# Fitting a minibinder to a bacterial proline iminopeptidase

The surface our binder covers on this bacterial proline iminopeptidase is a stretch of helices and loops, rich in hydrophobic side chains and dotted with charged ones. Every structure and outcome we discuss is a computed prediction, and none comes from an experiment.

Here is the target: MKIDIGGVKLWFDVEGAKLVPDGPEMKERPTLLLLHGGPGFDHSHLKPALSELSDVAQCVFLEHRGNARSDRCSPETWNLAQWGDDVYEFCQALGIEKPIVMGVSFGGFVAQSYAIRHPEHPAKLILSSTSATLRRDRIYDMFERLGGAEARQLAETFWSDARNADILGPYIESCLPLYNQTPQGTDWVVRSIMNAELLGDFFKPGGEGFSFDFRPDLAKIQCPILVMTGEMDPVTPPPQSEDIFAALPDGLAEMHIFKGCGHGVERDDKNAALKTIREFIGA

And here is our 67-residue starting binder: MKKLSEEEKEALRKILKQADEGNPAAFLMMLEMMAYSNVADVIIKAFKESGYDPKEAFKKLRKYLDE

Here is the predicted structure of the unmutated complex.
């Protein structure tokens, strides 16, 4: 489905009922707005694991401006401030008040931007496998923990010069298997729609992917926050979630580090991730 | 090399298309999300058997799909 948010059409999908029976009465479930990673991905990687949350919420999967089935728009609009405001305007266009907003990886950057810019709008925020800023030193430290000095050296070369073809093969063999701890499905790849230009624009030299920093502004967030991270995540390692948690207002945040999980907690331990999310939603 | 299902072969075709279109970032991000899959295993084996030469690895993978 698409909705016009003021001259831009954003694509979304809905799973789960808003109203459910509760004895002789109807009970309204919260809206859970789910923000995909990338950038330049679609929502496909969030399913089927996060679809199971339709047992406690009406799940709304949004595709960001410039991504997938949403309007492409011009590259100057491909920035975290605009994506954060788009989440708010999307909710206004649909009459969604006080959503629970969950962001995974890049979607967590968008969720932070949204909640900082519109602090009274969300009911709750879920930040999973994400960061308030890029810290390559911590990425390298985690690769060393997981794969030794060789994995660290490959990661240092790769993250400083991703176009280096000589490192590609060794990186794929030695670093890539460290991203996750369990077998991964590939069905989402067949379903996916990508914008490689947007991905490249965000992470270009001097691009926002290397310069964003929400840490000074996280104190503006006014809702309960759940921070989730994989213990073995080399992309957004636990110190990244610790920085988010430390910058959030006292008494609003809880943080969970998931043992044996890599990048995307639900990808390595779906049942533990969903249990924690369900408990937070119901609290 | 492992025998891939038709769905897994379609996933492999899609990721190789990113390399053909000169989209190395998209190739790598798709591969990152497929860690510990049968598709990733076939890709890793092709790189290893090709001495980590990307051109030879992609050639081997395309030949595998054509069979």
């Amino acid at each position: 489905m698409k909705i016009d948010i003021g001259g831009v059409k954003l694509w979304f999908d809905v799973e789960g009922a808003k109203l459910v029976p509760d004895g002789p009465e109807m009970k309204e479930r919260p809206t859970l707005l789910l923000l995909h990673g990338g950038p330049g991905f679609d929502h496909s990687h969030l399913k089927p694991a996060l679809s199971e949350l339709s047992d406690v919420a009406q799940c709304v999967f949004l595709e960001h401006r410039g991504n997938a089935r949403s309007d492409r728009c011009s590259p100057e609009t491909w920035n975290l401030a605009q994506w954060g405001d788009d989440v708010y305007e999307f909710c206004q266009a649909l009459g969604i008040e006080k959503p629970i907003v969950m962001g995974v990886s890049f979607g967590g950057f968008v969720a932070q931007s949204y909640a900082i810019r519109h602090p009274e709008h969300p009911a709750k925020l879920i930040l999973s496998s994400t960061s308030a800023t890029l810290r390559r030193d911590r990425i390298y430290d985690m690769f060393e923990r997981l794969g030794g000095a060789e994995a660290r050296q490959l990661a240092e070369t790769f993250w400083s010069d991703a176009r280096n073809a000589d490192i590609l093969g060794p990186y794929i063999e030695s670093c890539l298997p460290l991203y996750n701890q369990t077998p991964q499905g590939t069905d989402w790849v067949v379903r996916s729609i990508m914008n490689a230009e947007l991905l490249g624009d965000f992470f270009k030299p001097g691009g926002e992917g290397f310069s964003f920093d929400f840490r000074p502004d996280l104190a503006k967030i006014q809702c309960p926050i759940l921070v989730m991270t994989g213990e073995m995540d080399p992309v957004t390692p636990p110190p990244q979630s610790e920085d988010i948690f430390a910058a959030l207002p006292d008494g609003l945040a809880e943080m969970h580090i998931f043992k044996g999980c890599g990048h995307g907690v639900e990808r390595d331990d779906k049942n533990a991730a969903l249990k924690t999310i369900r408990e937070f939603i119901g609290a | 090399m492992k025998k891939l299902s038709e769905e897994e072969k379609e996933a492999l075709r899609k990721i190789l298309k990113q390399a053909d279109e000169g989209n190395p970032a998209a190739f790598l991000m798709m591969l990152e999300m497929m860690a510990y899959s049968n598709v990733a295993d076939v890709i890793i084996k092709a790189f290893k058997e090709s001495g980590y030469d990307p051109k030879e690895a992609f050639k081997k993978l395309r030949k595998y799909l054509d069979e």

The binder's second helix lies along this surface, flanked by its first and third. A script picks replacements in the binder, and we compare each design with the incumbent, the best so far.

## 1. Ala35→His and Lys48→Tyr

Ala35, in the loop after helix 2, grazes target Leu176 and Gln184, while Lys48 in helix 3 forms a salt bridge with target Glu173. Predicted affinity is much lower, and no reliable bound structure emerges. Crowding in the loop or the lost charge could be responsible; we cannot separate them.

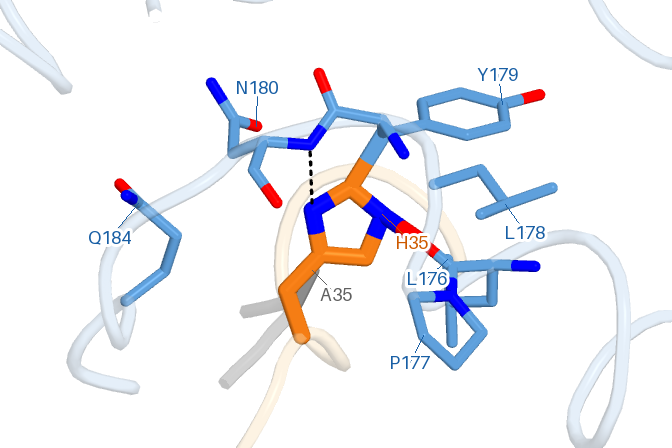
Ala35→His near target Leu176, Pro177 and Gln184, with the old side chain gray, the new one orange and target residues blue. Throughout, dashed lines are the polar contacts of just the one model drawn; the description keeps to bonds found in a majority of the models.

## 2. Ala35→Met

Now the same lightly touching alanine changes alone. This design has higher predicted affinity and becomes the incumbent. Methionine rests against target Leu176 and Pro177, and its backbone hydrogen-bonds to that of Gln184. A flexible hydrophobic chain probably fills space that alanine leaves empty, although some polar contacts disappear elsewhere.

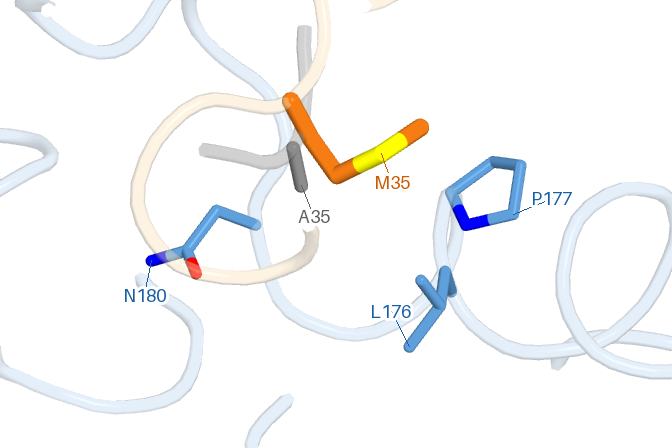
Ala35→Met beside target Leu176, Pro177 and Asn180.

## 3. Leu28→Met and Phe47→Met

Leu28 in helix 2 nestles among target Phe158, Leu168, Tyr171, Ile172 and Leu176. From helix 3, Phe47 also covers Leu168 and Ile172. With both replaced, predicted affinity is far lower, and the model cannot place the binder with confidence. Perhaps this shared hydrophobic patch needs firmer shapes than methionine offers.

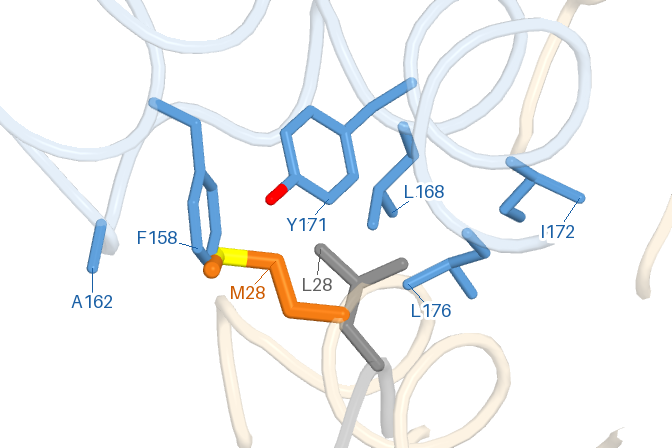
Leu28→Met, overlaid on the incumbent's pose, among target Phe158, Leu168, Tyr171 and Ile172.

## 4. Glu32→His

Glu32 in helix 2 touches target Leu176 and Tyr179 and makes a salt bridge and a backbone hydrogen bond with Arg267. Predicted affinity comes out higher, so we keep the histidine. It retains the packing and backbone bond, trading the salt bridge for a hydrogen bond. A neutral polar ring may suit this partly hydrophobic spot better than a charge.

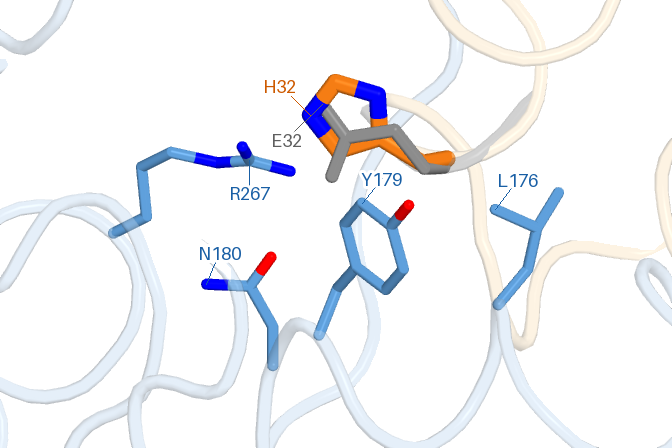
Glu32→His with target Leu176, Tyr179, Asn180 and Arg267.

## 5. Met33→Asn and Tyr52→Asn

Met33 in helix 2 lies against target His45, Trp188 and Arg267. Tyr52, in a loop, covers target Gly169 and Pro170 and hydrogen-bonds to Glu173. Together the replacements give higher predicted affinity, and both carry forward.

Asn33 hydrogen-bonds to target Arg267 and, through a backbone interaction, to Trp188. Asn52 keeps its packing but loses the Glu173 bond. The new bonds at 33 are a plausible explanation, but neither replacement is tested alone.

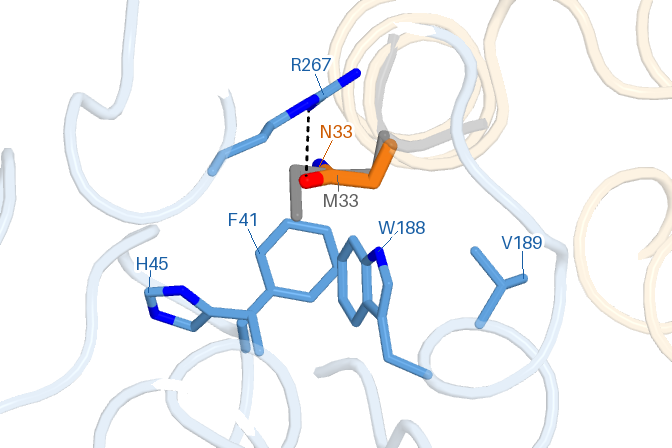
Met33→Asn near target His45, Trp188 and Arg267.

## 6. Phe27→Trp

Phe27 in helix 2 leans on target Leu168. With tryptophan, predicted affinity is lower. The larger ring also reaches target Ile172, but binder Met29 loses touch with target Gly38, and other contacts shift. The extra bulk may nudge the binder out of its fit.

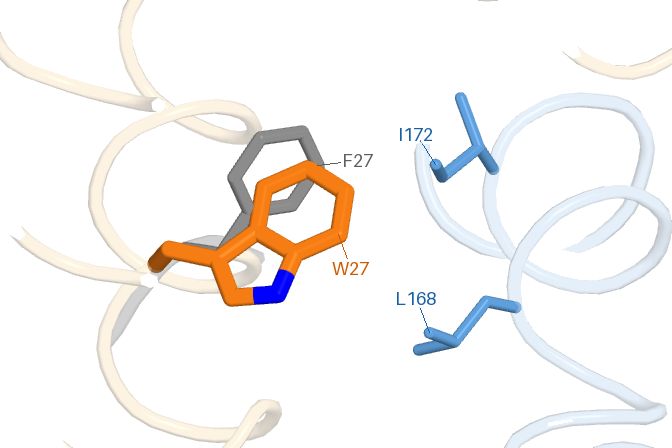
Phe27→Trp against target Leu168 and Ile172.

## 7. Ile15→Gln and Leu28→Phe

Ile15 in helix 1 has no lasting target contact, while Leu28 occupies the hydrophobic patch around target Tyr171. Here predicted affinity is much lower, with no trustworthy binding arrangement. Phenylalanine may be too large, or glutamine may weaken the binder's own fold.

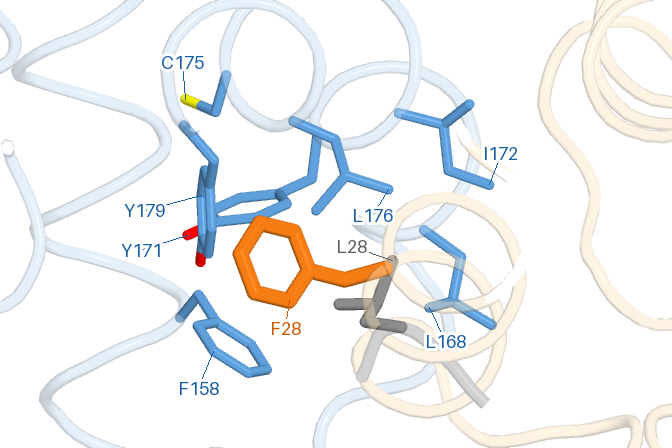
Leu28→Phe, overlaid on the incumbent's pose, among target Phe158, Leu168, Tyr171 and Ile172.

## 8. Ala25→Val

Ala25 in helix 2 just brushes target Phe158, Ala162 and Leu199. Predicted affinity is essentially unchanged, and the incumbent stays. Valine does settle against Ala162 and Leu199, so there seems to be room here, but little reward for filling it.

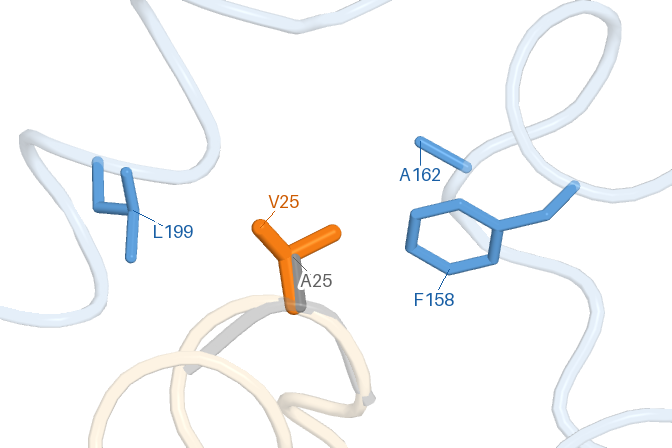
Ala25→Val near target Phe158, Ala162 and Leu199.

## 9. Leu31→Phe

Leu31 in helix 2 sits on target Ile172 and Leu176. The replacement leaves predicted affinity about level, so we keep leucine. Phenylalanine covers the same residues, while binder His32 loses contact with Leu176. Either hydrophobic shape appears to serve.

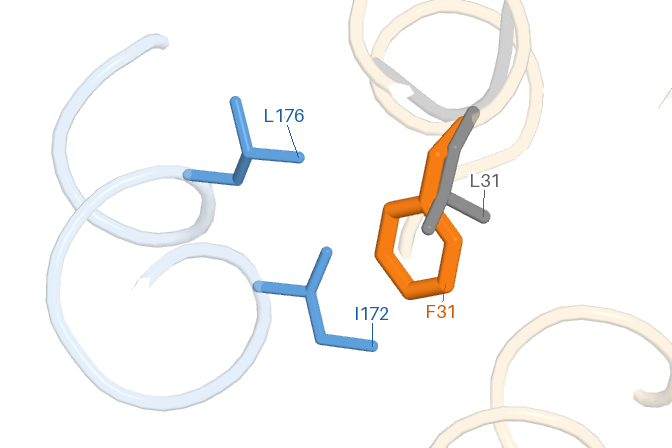
Leu31→Phe over target Ile172 and Leu176.

## 10. Leu28→Met

We return to Leu28, held among target Phe158, Leu168, Tyr171 and Ile172, and change it alone. Predicted affinity is lower. Methionine keeps those partners and adds Leu176, but binder Pro24 parts from target Ala165, and binder Phe58 from target Leu168. Leucine's compact, branched shape probably seats this region better.

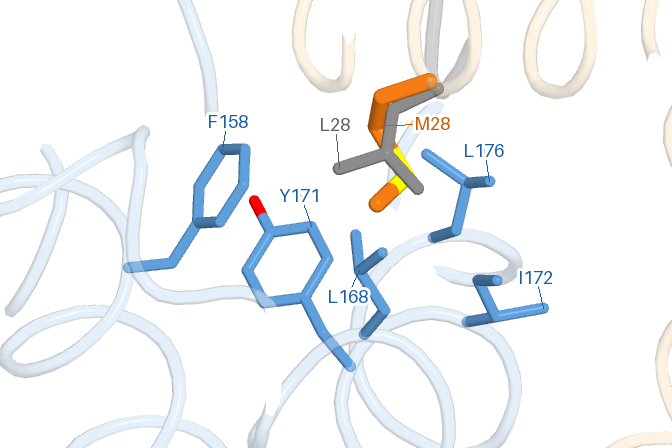
Leu28→Met among target Phe158, Leu168, Tyr171, Ile172 and Leu176.

## 11. Lys14→Ser and Glu49→Gln

From helix 1, Lys14 lies along target Val190 and hydrogen-bonds to the backbone of Val190 and Ser192. Glu49 in helix 3 makes no stable target contact. The pair yields lower predicted affinity. Neither new residue holds on to the target, and binder Met35 loses its bond to target Gln184. Serine's short reach is the likelier cause, though it is not isolated.

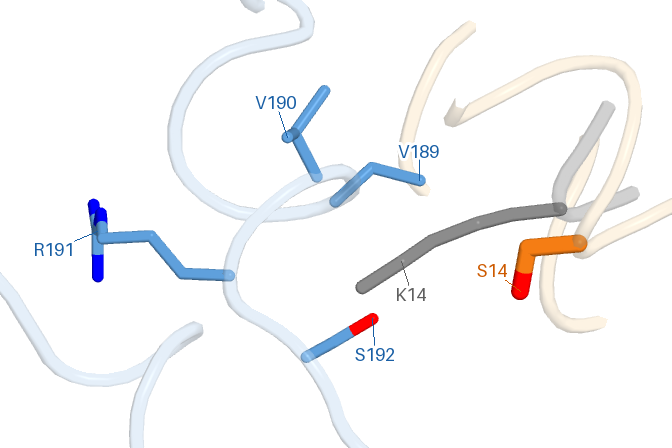
Lys14→Ser beside target Val189, Val190 and Ser192.

## 12. Pro24→Glu

Pro24 begins helix 2, against target Arg163, Ala165 and Leu168. Glutamate gives far lower predicted affinity, and the binder's position becomes uncertain. Proline may both brace the start of the helix and supply a compact nonpolar surface, jobs for which a flexible, charged chain is ill suited.

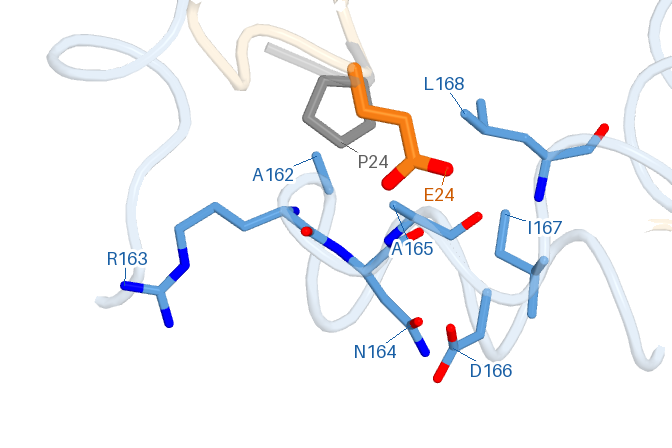
Pro24→Glu, overlaid on the incumbent's pose, near target Arg163, Ala165 and Leu168.

## 13. Met30→Leu

Met30 in helix 2 meets target Met194. We see no real change in predicted affinity, and methionine remains. Leucine keeps that contact and adds Trp188, suggesting that hydrophobic character matters more here than exact shape.

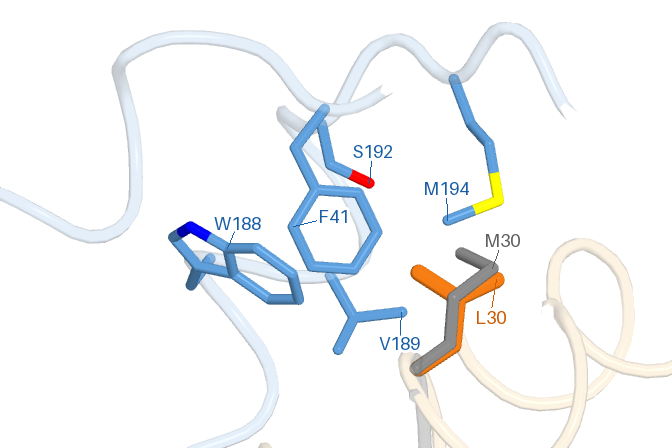
Met30→Leu near target Trp188 and Met194.

## 14. Ala26→Asn

Ala26, also in helix 2, touches target Met194. For this design, predicted affinity is lower. Asparagine contacts target Ala196 instead, binder Asn23 loses its own contact there, and binder His32 loses its backbone bond to target Arg267. A larger polar group may sit awkwardly in this nonpolar spot.

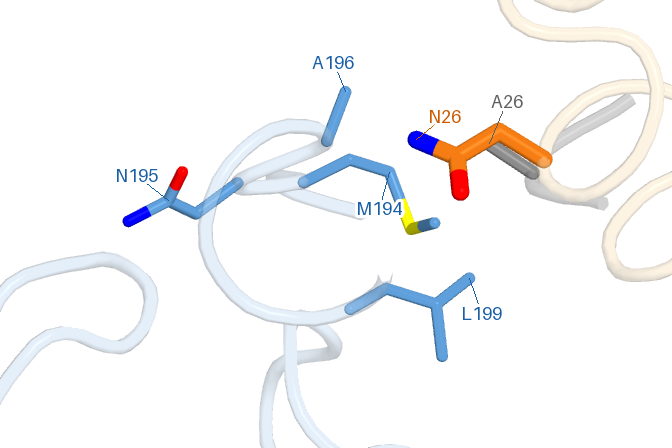
Ala26→Asn near target Met194, Ala196 and Leu199.

## 15. Ser5→Pro and Glu49→Gln

Neither Ser5, in the opening loop, nor Glu49 consistently reaches the target. Predicted affinity stays about the same, as does the incumbent. The new residues also remain clear of the target, with small contact shifts elsewhere. This strengthens our suspicion of Lys14→Ser in design 11.

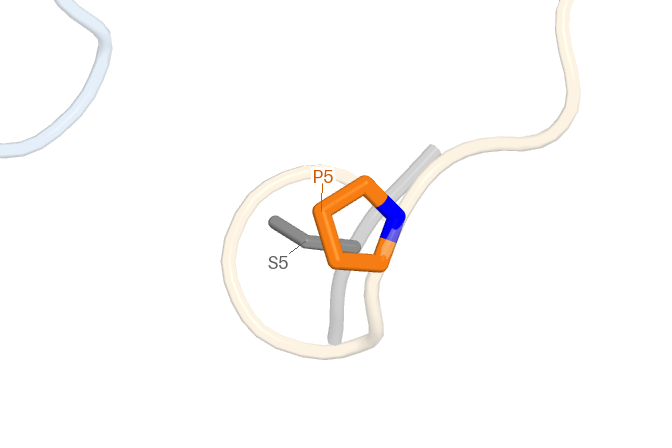
Ser5→Pro, with no target residue close enough to draw.

## 16. Glu8→Gln

Glu8 in helix 1 only skims target Thr186. Once again predicted affinity holds steady, and we retain the incumbent. Glutamine makes the same glancing contact, so the charge probably contributes little.

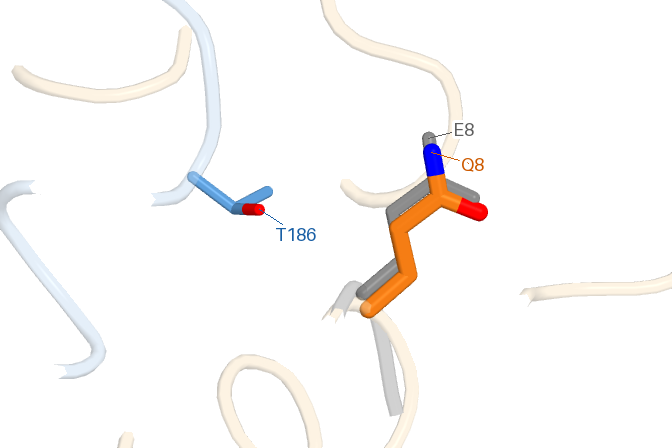
Glu8→Gln near target Thr186.

## What this target wants from a binder

The best overall is design 5, carrying Glu32→His, Met33→Asn, Ala35→Met and Tyr52→Asn. Its predicted affinity is much higher than the starting binder's, and its interface is modelled with confidence.

Its sequence is: MKKLSEEEKEALRKILKQADEGNPAAFLMMLHNMMYSNVADVIIKAFKESGNDPKEAFKKLRKYLDE

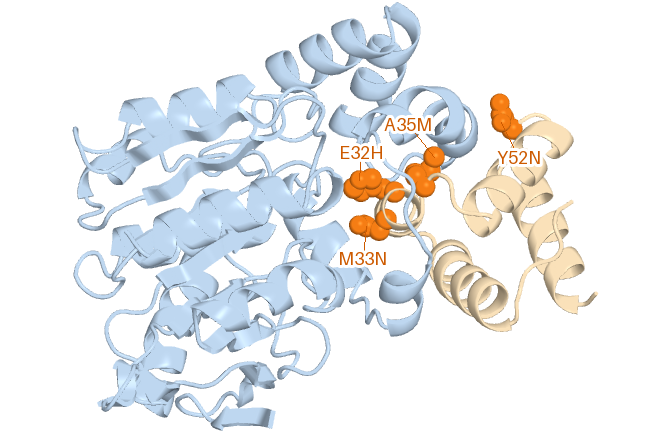
The final complex, with the target pale blue, the binder pale orange and side chains that differ from the start as orange spheres.

The predictions favor a closely fitted hydrophobic face on helix 2, with proline at 24, phenylalanine at 27 and leucine at 28 meeting the patch around target Leu168. Binder Phe47 shares that patch, though it is never changed alone. Alanine is preferred to asparagine at 26, while 25, 30 and 31 tolerate the hydrophobic alternatives we try.

Toward the helix's end, the predictions favor neutral hydrogen-bonding residues facing target Arg267: histidine at 32 and, less certainly, asparagine at 33. Methionine at 35 covers target Leu176 and Pro177, and Lys14 seems worth keeping for its reach to the target backbone.

They argue against glutamate at 24, extra bulk at 26 or 27, and reshaping Leu28. Touching more of this target is not enough, since several designs gain a contact without any gain in predicted affinity.